Client: The target is diadenosine tetraphosphate hydrolase from Actinomycetes. Its site mixes greasy side chains with charges, histidines and exposed backbone. How does a binder cover the greasy parts without stranding polar groups away from water?

The target sequence is: MTEWRVDRIGSAARGENPTVLAELRGGYAVIGDVQFLPGYCVLLGKDPKAAALADMPRLERVQFLADVDLLATAVERACRDADPAFRRVNIEILGNADAFVHAHVFPRYDWEPADLVSRAVWTYGVGSWHDPASALGPRHDQLRTSIGAELRTLSDRDEIRIS

The starting minibinder, 69 residues long, is: GYNFTPEQKVLQKKVEDAYDKYNLAAYDGDDNAAELRAEALALIGQLFPEVNPAEKLRELVKDFHGGWA

Modelled complex:
């Protein structure tokens, strides 16, 4: 369990990462292990040595970005169906602390605290990130399944959507 | 994961609170962000006396955000 958090890409590639939703052409889609914004997902790049998008050959980089679109679309559809307070998805490709290519897909909701709803998700305090009630668990199984189903539908039509 | 004493757990909470204030101020562009950062670094230095506080902060930010940031 804990080992996959220290080697997210490698564990995904070995089939040992319990958070994987799907392997896409340019990345591994995973459900976030913190869910205070239900439906939070991450697209992991497949090359653990690529620290930034610019480190990837252009074709691979474009494919990764296309897969971010697929995941973001899946998250939006699943989260909107699950909660009428759903507002939009925020997509962030950072890597300042974790130097491997990955994209965060955060669903955002009208019920978020008033002083946070208009800010980047990273302004949520440490308590939100570490609260056991925020951790990924069985109560998120339905949403996780819905996102996976949307991903399968979109992936089956991917070449049409990207083009 | 640290095996902290009760005193260290109190200090850990102070570090987390100081980081939260600094982080919000930095995002808002508040004039006191540098002062709040210095406060957070001072507390980090107390909790981890044998490491560079700024380097440790970089490590801690990852932990603060669920191992992601």

Consultant: Every structure and outcome here is computed, with nothing measured in a lab. Initially, the binder's first helix lies along the target from Arg119 to Val126, and its third helix meets target Asp98, Trp122, Val126, Trp129 and His130. In the binder's tail, Trp68 reaches a pocket lined by target Arg8, Val42, Leu44, His102 and His104. Each round alters the running best, beginning with this design.

Client: Would you expect D63Y with A69F to loosen the binder's hold?

Consultant: Yes, the predicted hold loosens. Binder Asp63 and Ala69 originally use their backbones to hydrogen-bond with target His130 and Ala97. The variant has no reliable pose, so neither new ring can be singled out.

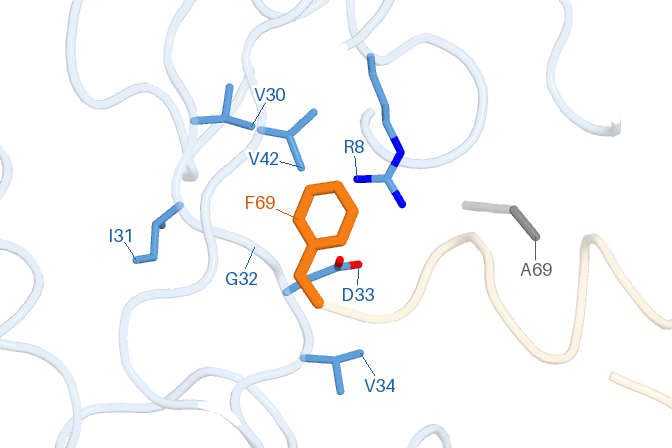
A69F overlaid on the earlier pose, with the old side chain gray, the new one orange, and target residues including Arg8, Asp33 and Val42 blue. Only one of the repeated predictions is pictured each time, with dashes for its possible hydrogen bonds; the text counts only contacts that most of the models share.

Client: Does Y19L with H65R help or hurt?

Consultant: It hurts badly, by prediction. Binder Tyr19 rests against target Val126, and binder His65 against target Trp122 and Trp129. Losing both rings may remove useful packing, but the variant cannot be placed with confidence.

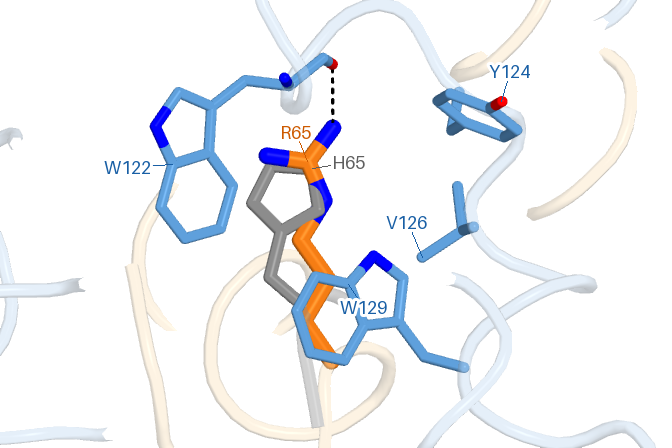
H65R beside target Trp122, Val126 and Trp129.

Client: In your view, is L24F, G67D and A69K a gain or a loss?

Consultant: Seemingly a loss in predicted binding. Binder Leu24 lies against target Arg119 and Thr123, while binder Gly67 grazes target Arg8 and Asp98. Two new charges in the tail might be awkward to bury, though the uncertain pose leaves that a guess.

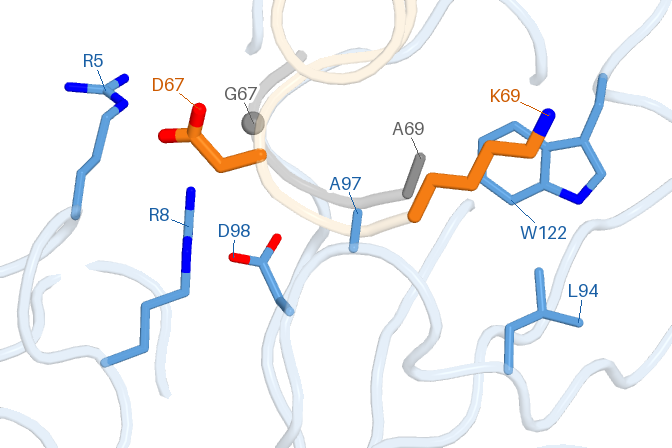
A69K and G67D near target Arg8, Ala97 and Asp98.

Client: Summarise the binding consequence of D20M, K62N and W68N.

Consultant: Greatly reduced binding is predicted. The changes remove binder Asp20, which hydrogen-bonds to target Val126's backbone, binder Lys62, which pairs with target Asp98, and the ring in the pocket. Any of these could matter, and no dependable pose emerges.

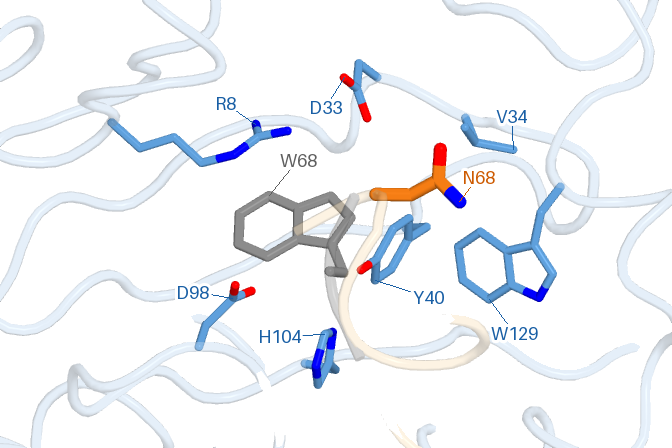
W68N among target Arg8, Asp33 and His104.

Client: Would L24F with A69I be a stronger or weaker candidate?

Consultant: Weaker, the prediction suggests. Binder Phe24 keeps leucine's partners, and binder Ile69 adds packing against target Trp122 and a backbone bond to target Asp98. Binder His65 trades packing for a hydrogen bond at target Trp129, while binder Trp68 loses its bond to target Asp33. These mixed shifts don't clearly explain the loss.

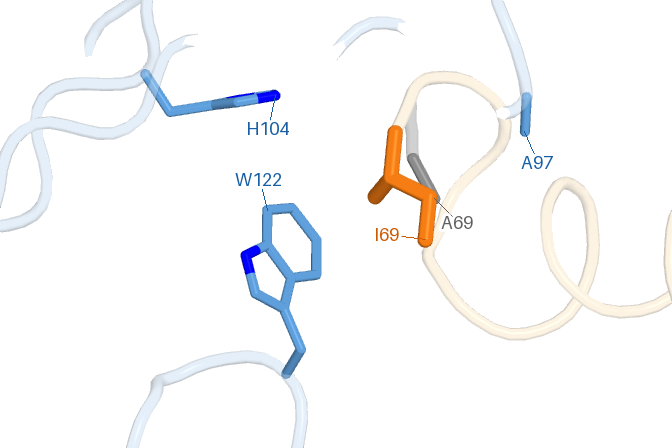
A69I beside target Ala97, His104 and Trp122.

Client: Is the D28L, H65D and A69S variant stronger or weaker than the running best?

Consultant: Much weaker, as modelled. Leucine cannot keep binder Asp28's salt bridge to target Arg119, and aspartate at binder position 65 probably suits the target's tryptophans poorly. Without a trustworthy pose, serine's role is unclear. The starting design still stands.

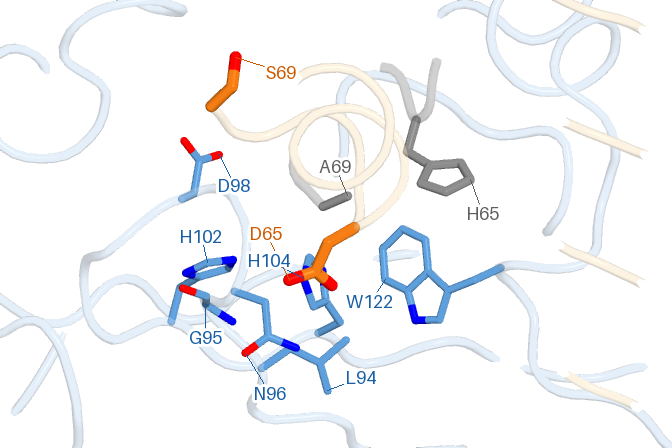
H65D and A69S overlaid on the earlier pose, near target Asp98, His104 and Trp122.

Client: Would you expect W68F with A69F to loosen the hold?

Consultant: No, the predicted hold tightens, and this becomes the running best. Binder Phe68 gives up contact with target Asp33 and His104 but stays in the pocket, adding target Asp98 and Phe100. Binder Phe69 covers target Leu94, Ala97 and Trp122, and its backbone now bonds to target Asp98 as well as Ala97. Since A69F also appears in the unsuccessful first round, context seems to matter. Perhaps the smaller ring at 68 lets both settle.

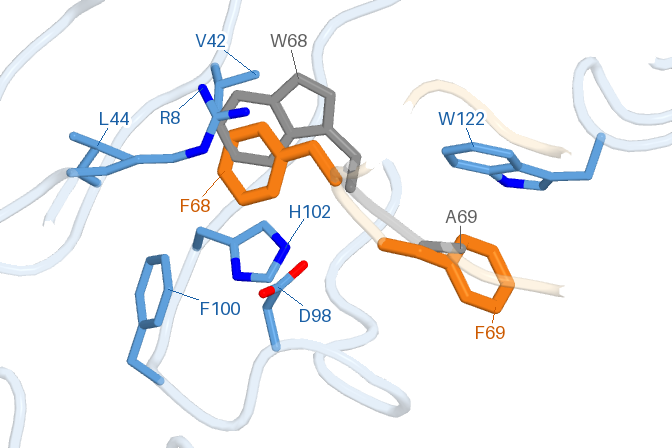
W68F and A69F among target Arg8, Val42, Phe100 and Trp122.

Client: Does G66N with F69Y help or hurt?

Consultant: It hurts predicted binding severely. Binder Asn66 gains a backbone bond to target Arg8, but binder Tyr69 loses target Leu94, and its backbone bonding shifts from target Asp98 to Asn96. Glycine may permit a turn that seats the tail, or the added hydroxyl may displace it.

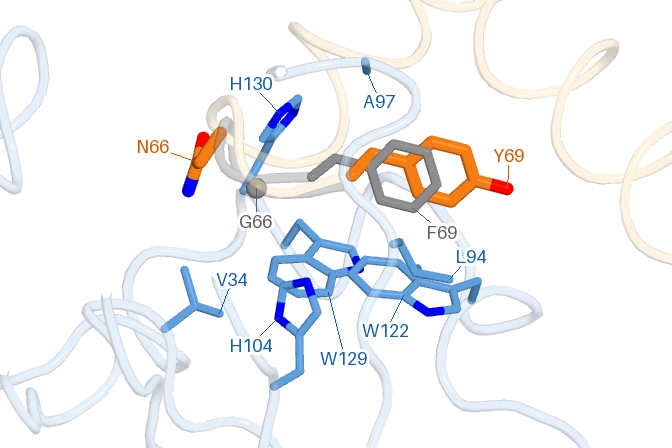
F69Y and G66N near target Val34, Leu94, Ala97 and Trp122.

Client: Would you call F64Y with G67R a gain or a loss?

Consultant: Seemingly a large loss, as computed. Binder Phe64 leans on target Val126, and binder Gly67 sits near target Arg8. Arginine might crowd the tail or repel that positive charge, but the new arrangement is too uncertain to tell.

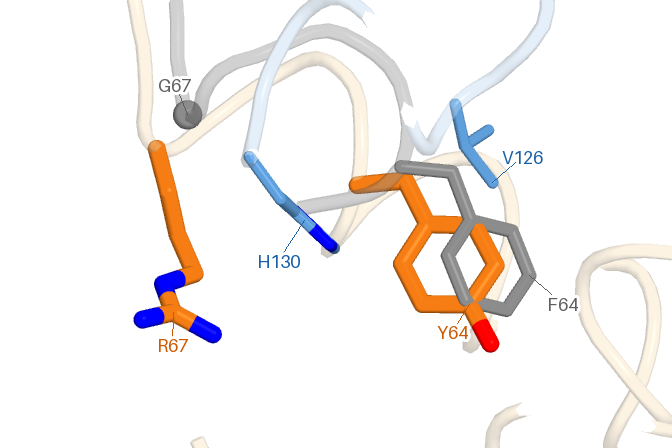
F64Y and G67R with target Val126 and His130.

Client: Summarise what Y27F, F68M and F69Y do to binding.

Consultant: Reduced binding is expected. Binder Phe27 lacks the hydroxyl and loses the hydrogen bond to target Ala120's backbone. Binder Met68 reaches only target Arg8 and Val42, suggesting that a flexible chain fills the pocket less well than a ring. Binder Tyr69 keeps most of phenylalanine's contacts this time.

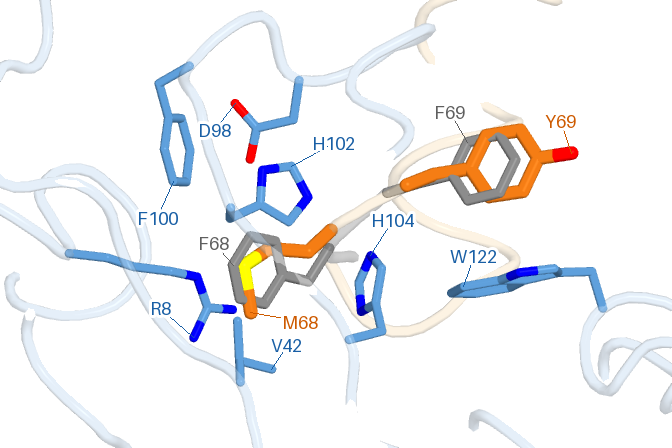
F69Y and F68M among target Arg8, Val42, His102 and Trp122.

Client: Would F68Y with F69V make a stronger or weaker candidate?

Consultant: Weaker, it seems from the prediction. Binder Tyr68 gains a hydrogen bond to target Arg8, but binder Val69 falls short of target Leu94 and Trp122. Binder Tyr27 also loses its bond to target Ala120. The new polar contact apparently fails to compensate.

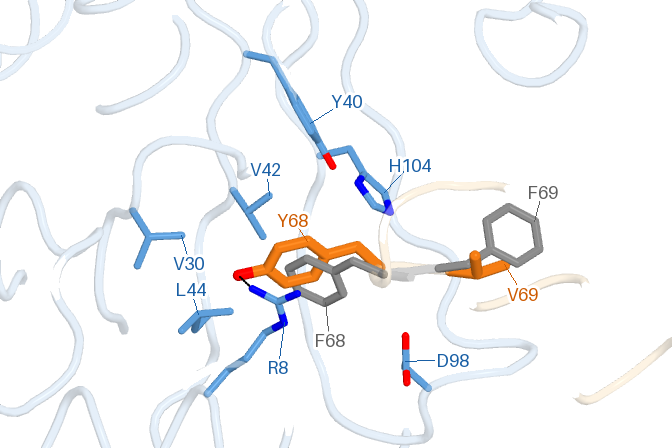
F68Y and F69V among target Arg8, Val42, Leu44 and Asp98.

Client: Is D28E with D30E stronger or weaker than the running best?

Consultant: Weaker, by prediction. Binder Glu28 keeps the salt bridge to target Arg119, and binder loop position 30 has no lasting contact either way. However, binder Tyr27 loses its packing against target Arg119 and its bond to target Ala120, so the longer acid may disturb its neighbour.

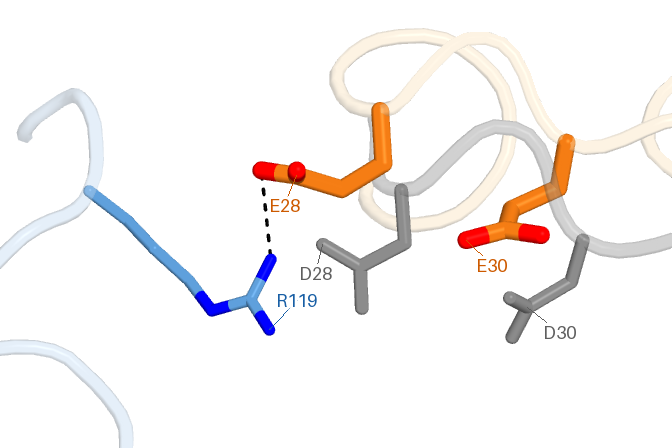
D28E and D30E with target Arg119.

Client: Would you expect K21A, F68Y and F69V to loosen the hold?

Consultant: Yes, the modelled hold loosens. Position 21, on the binder's first helix, makes no steady contact before or after. Binder Tyr68 again bonds to target Arg8, and binder Val69 again leaves target Leu94 and Trp122, which supports the idea that their coverage matters.

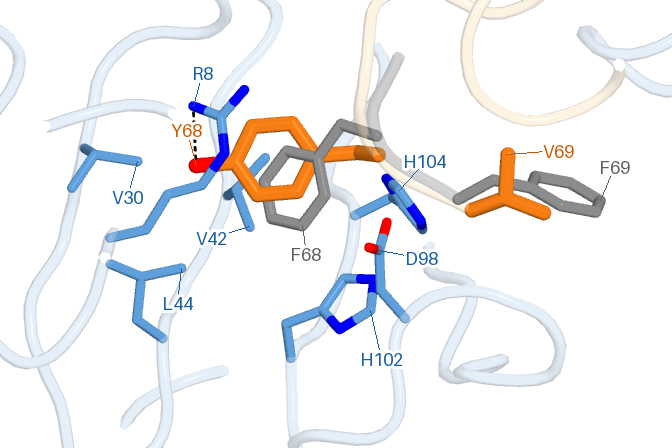
F68Y and F69V near target Arg8, Asp98, His102 and His104.

Client: Do K62R, F64H and F69M help or hurt?

Consultant: They hurt greatly in the prediction. Arginine retains the charge that binder Lys62 offers target Asp98, but the binder loses the phenylalanines facing target Val126 and Trp122. Poorer hydrophobic packing is plausible, with no firm pose to confirm it.

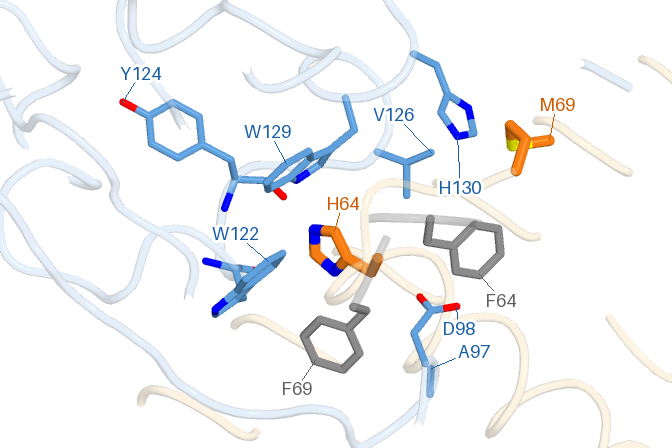
F69M and F64H overlaid on the earlier pose, near target Ala97, Trp122 and Val126.

Client: Is Q12Y, F68W and F69V a gain or a loss, in your view?

Consultant: Seemingly a heavy loss in computed binding. Position 12, on the binder's first helix, stays out of steady contact. Binder Trp68 recovers its bond to target Asp33, while binder Val69 touches target Trp122 but loses packing against target Leu94 and Ala97. The contacts don't explain so large a drop.

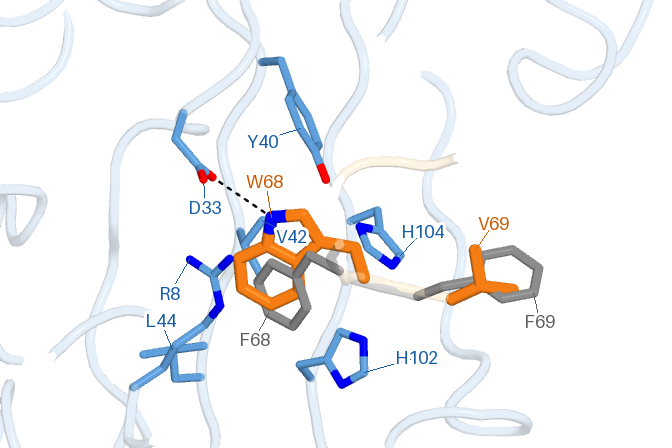
F68W and F69V among target Arg8, Asp33, Val42 and His104.

Client: Summarise the consequence of K62Y, G66Y and F68T.

Consultant: Sharply reduced binding is predicted. The binder gives up its salt bridge to target Asp98, a flexible tail glycine and its pocket ring together. Threonine is probably too small for that pocket, although no convincing pose is available.

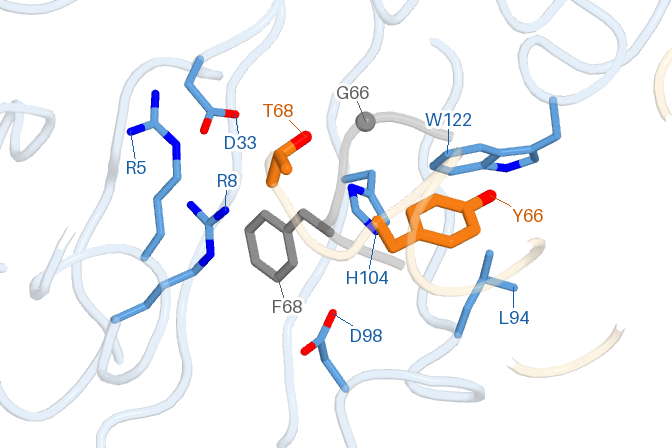
F68T and G66Y overlaid on the earlier pose, near target Arg8, Asp98 and His104.

Client: Would E16H, A40L and D63Y give a stronger or weaker candidate?

Consultant: Stronger, the prediction suggests, and all three are kept. Binder His16 touches target Val126 as glutamate does, and Leu40, on the binder's second helix, has no steady target contact. Binder Tyr63 keeps the backbone bond to target His130 and now packs against it too. Meanwhile, binder Phe68 gains target His104, and binder Tyr19 leaves target Val126. The added ring packing may explain the gain, but no change is isolated.

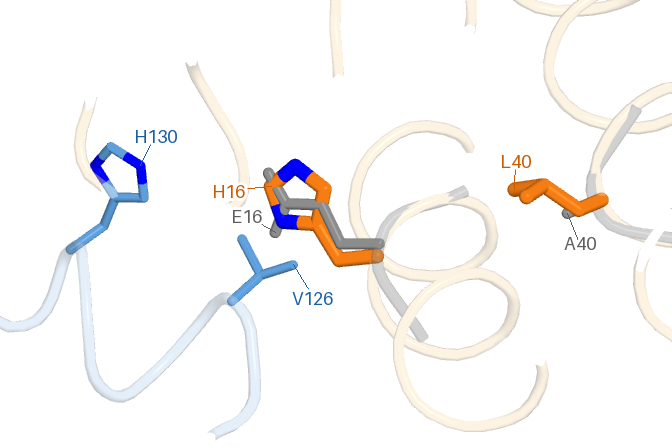
E16H and A40L with target Val126 and His130.

Client: Which design is best overall?

Consultant: That one, carrying E16H, A40L, D63Y, W68F and A69F. Its interface is confidently modelled, and its predicted binding is far better than the starting design's.

Its sequence is: GYNFTPEQKVLQKKVHDAYDKYNLAAYDGDDNAAELRAELLALIGQLFPEVNPAEKLRELVKYFHGGFF

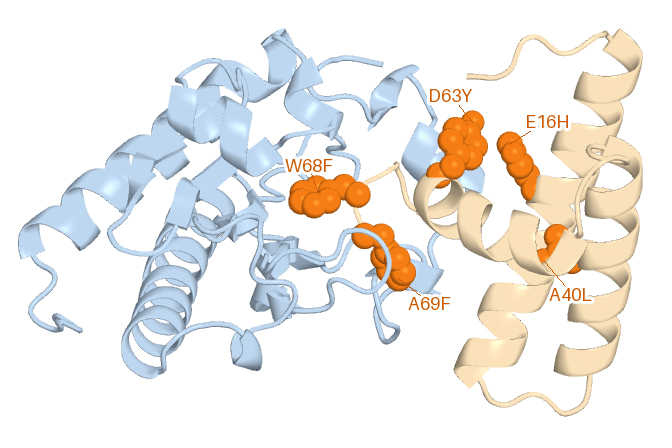
The whole final complex, with the target pale blue, the binder pale orange, and side chains that differ from the start as orange spheres.

Client: What does this target want from a binder?

Consultant: The predictions favor two phenylalanines in the binder's tail. Phe68 fills the pocket around target Val42, Leu44, Phe100 and His102. Phe69 covers target Leu94 and Trp122 while its backbone bonds to target Ala97 and Asp98. On the binder's third helix, they favor positive Lys62 against target Asp98, and rings at 63, 64 and 65 against target His130, Val126 and Trp122 respectively.

On the binder's first helix, they favor polar Asp20, Asn23 and Tyr27 to satisfy exposed target backbone, greasy Leu24 against target Thr123, and the short acid Asp28 for target Arg119.

They disfavor variants that replace binder Gly66 or Gly67, put a charged side chain at 65, remove the ring at 68, or swap Phe69 for valine or tyrosine. Because the changes come in groups, each preference is an inference, and combinations deserve attention: D63Y and A69F fare worse as a pair on the starting design, yet both belong to the one the predictions favor most.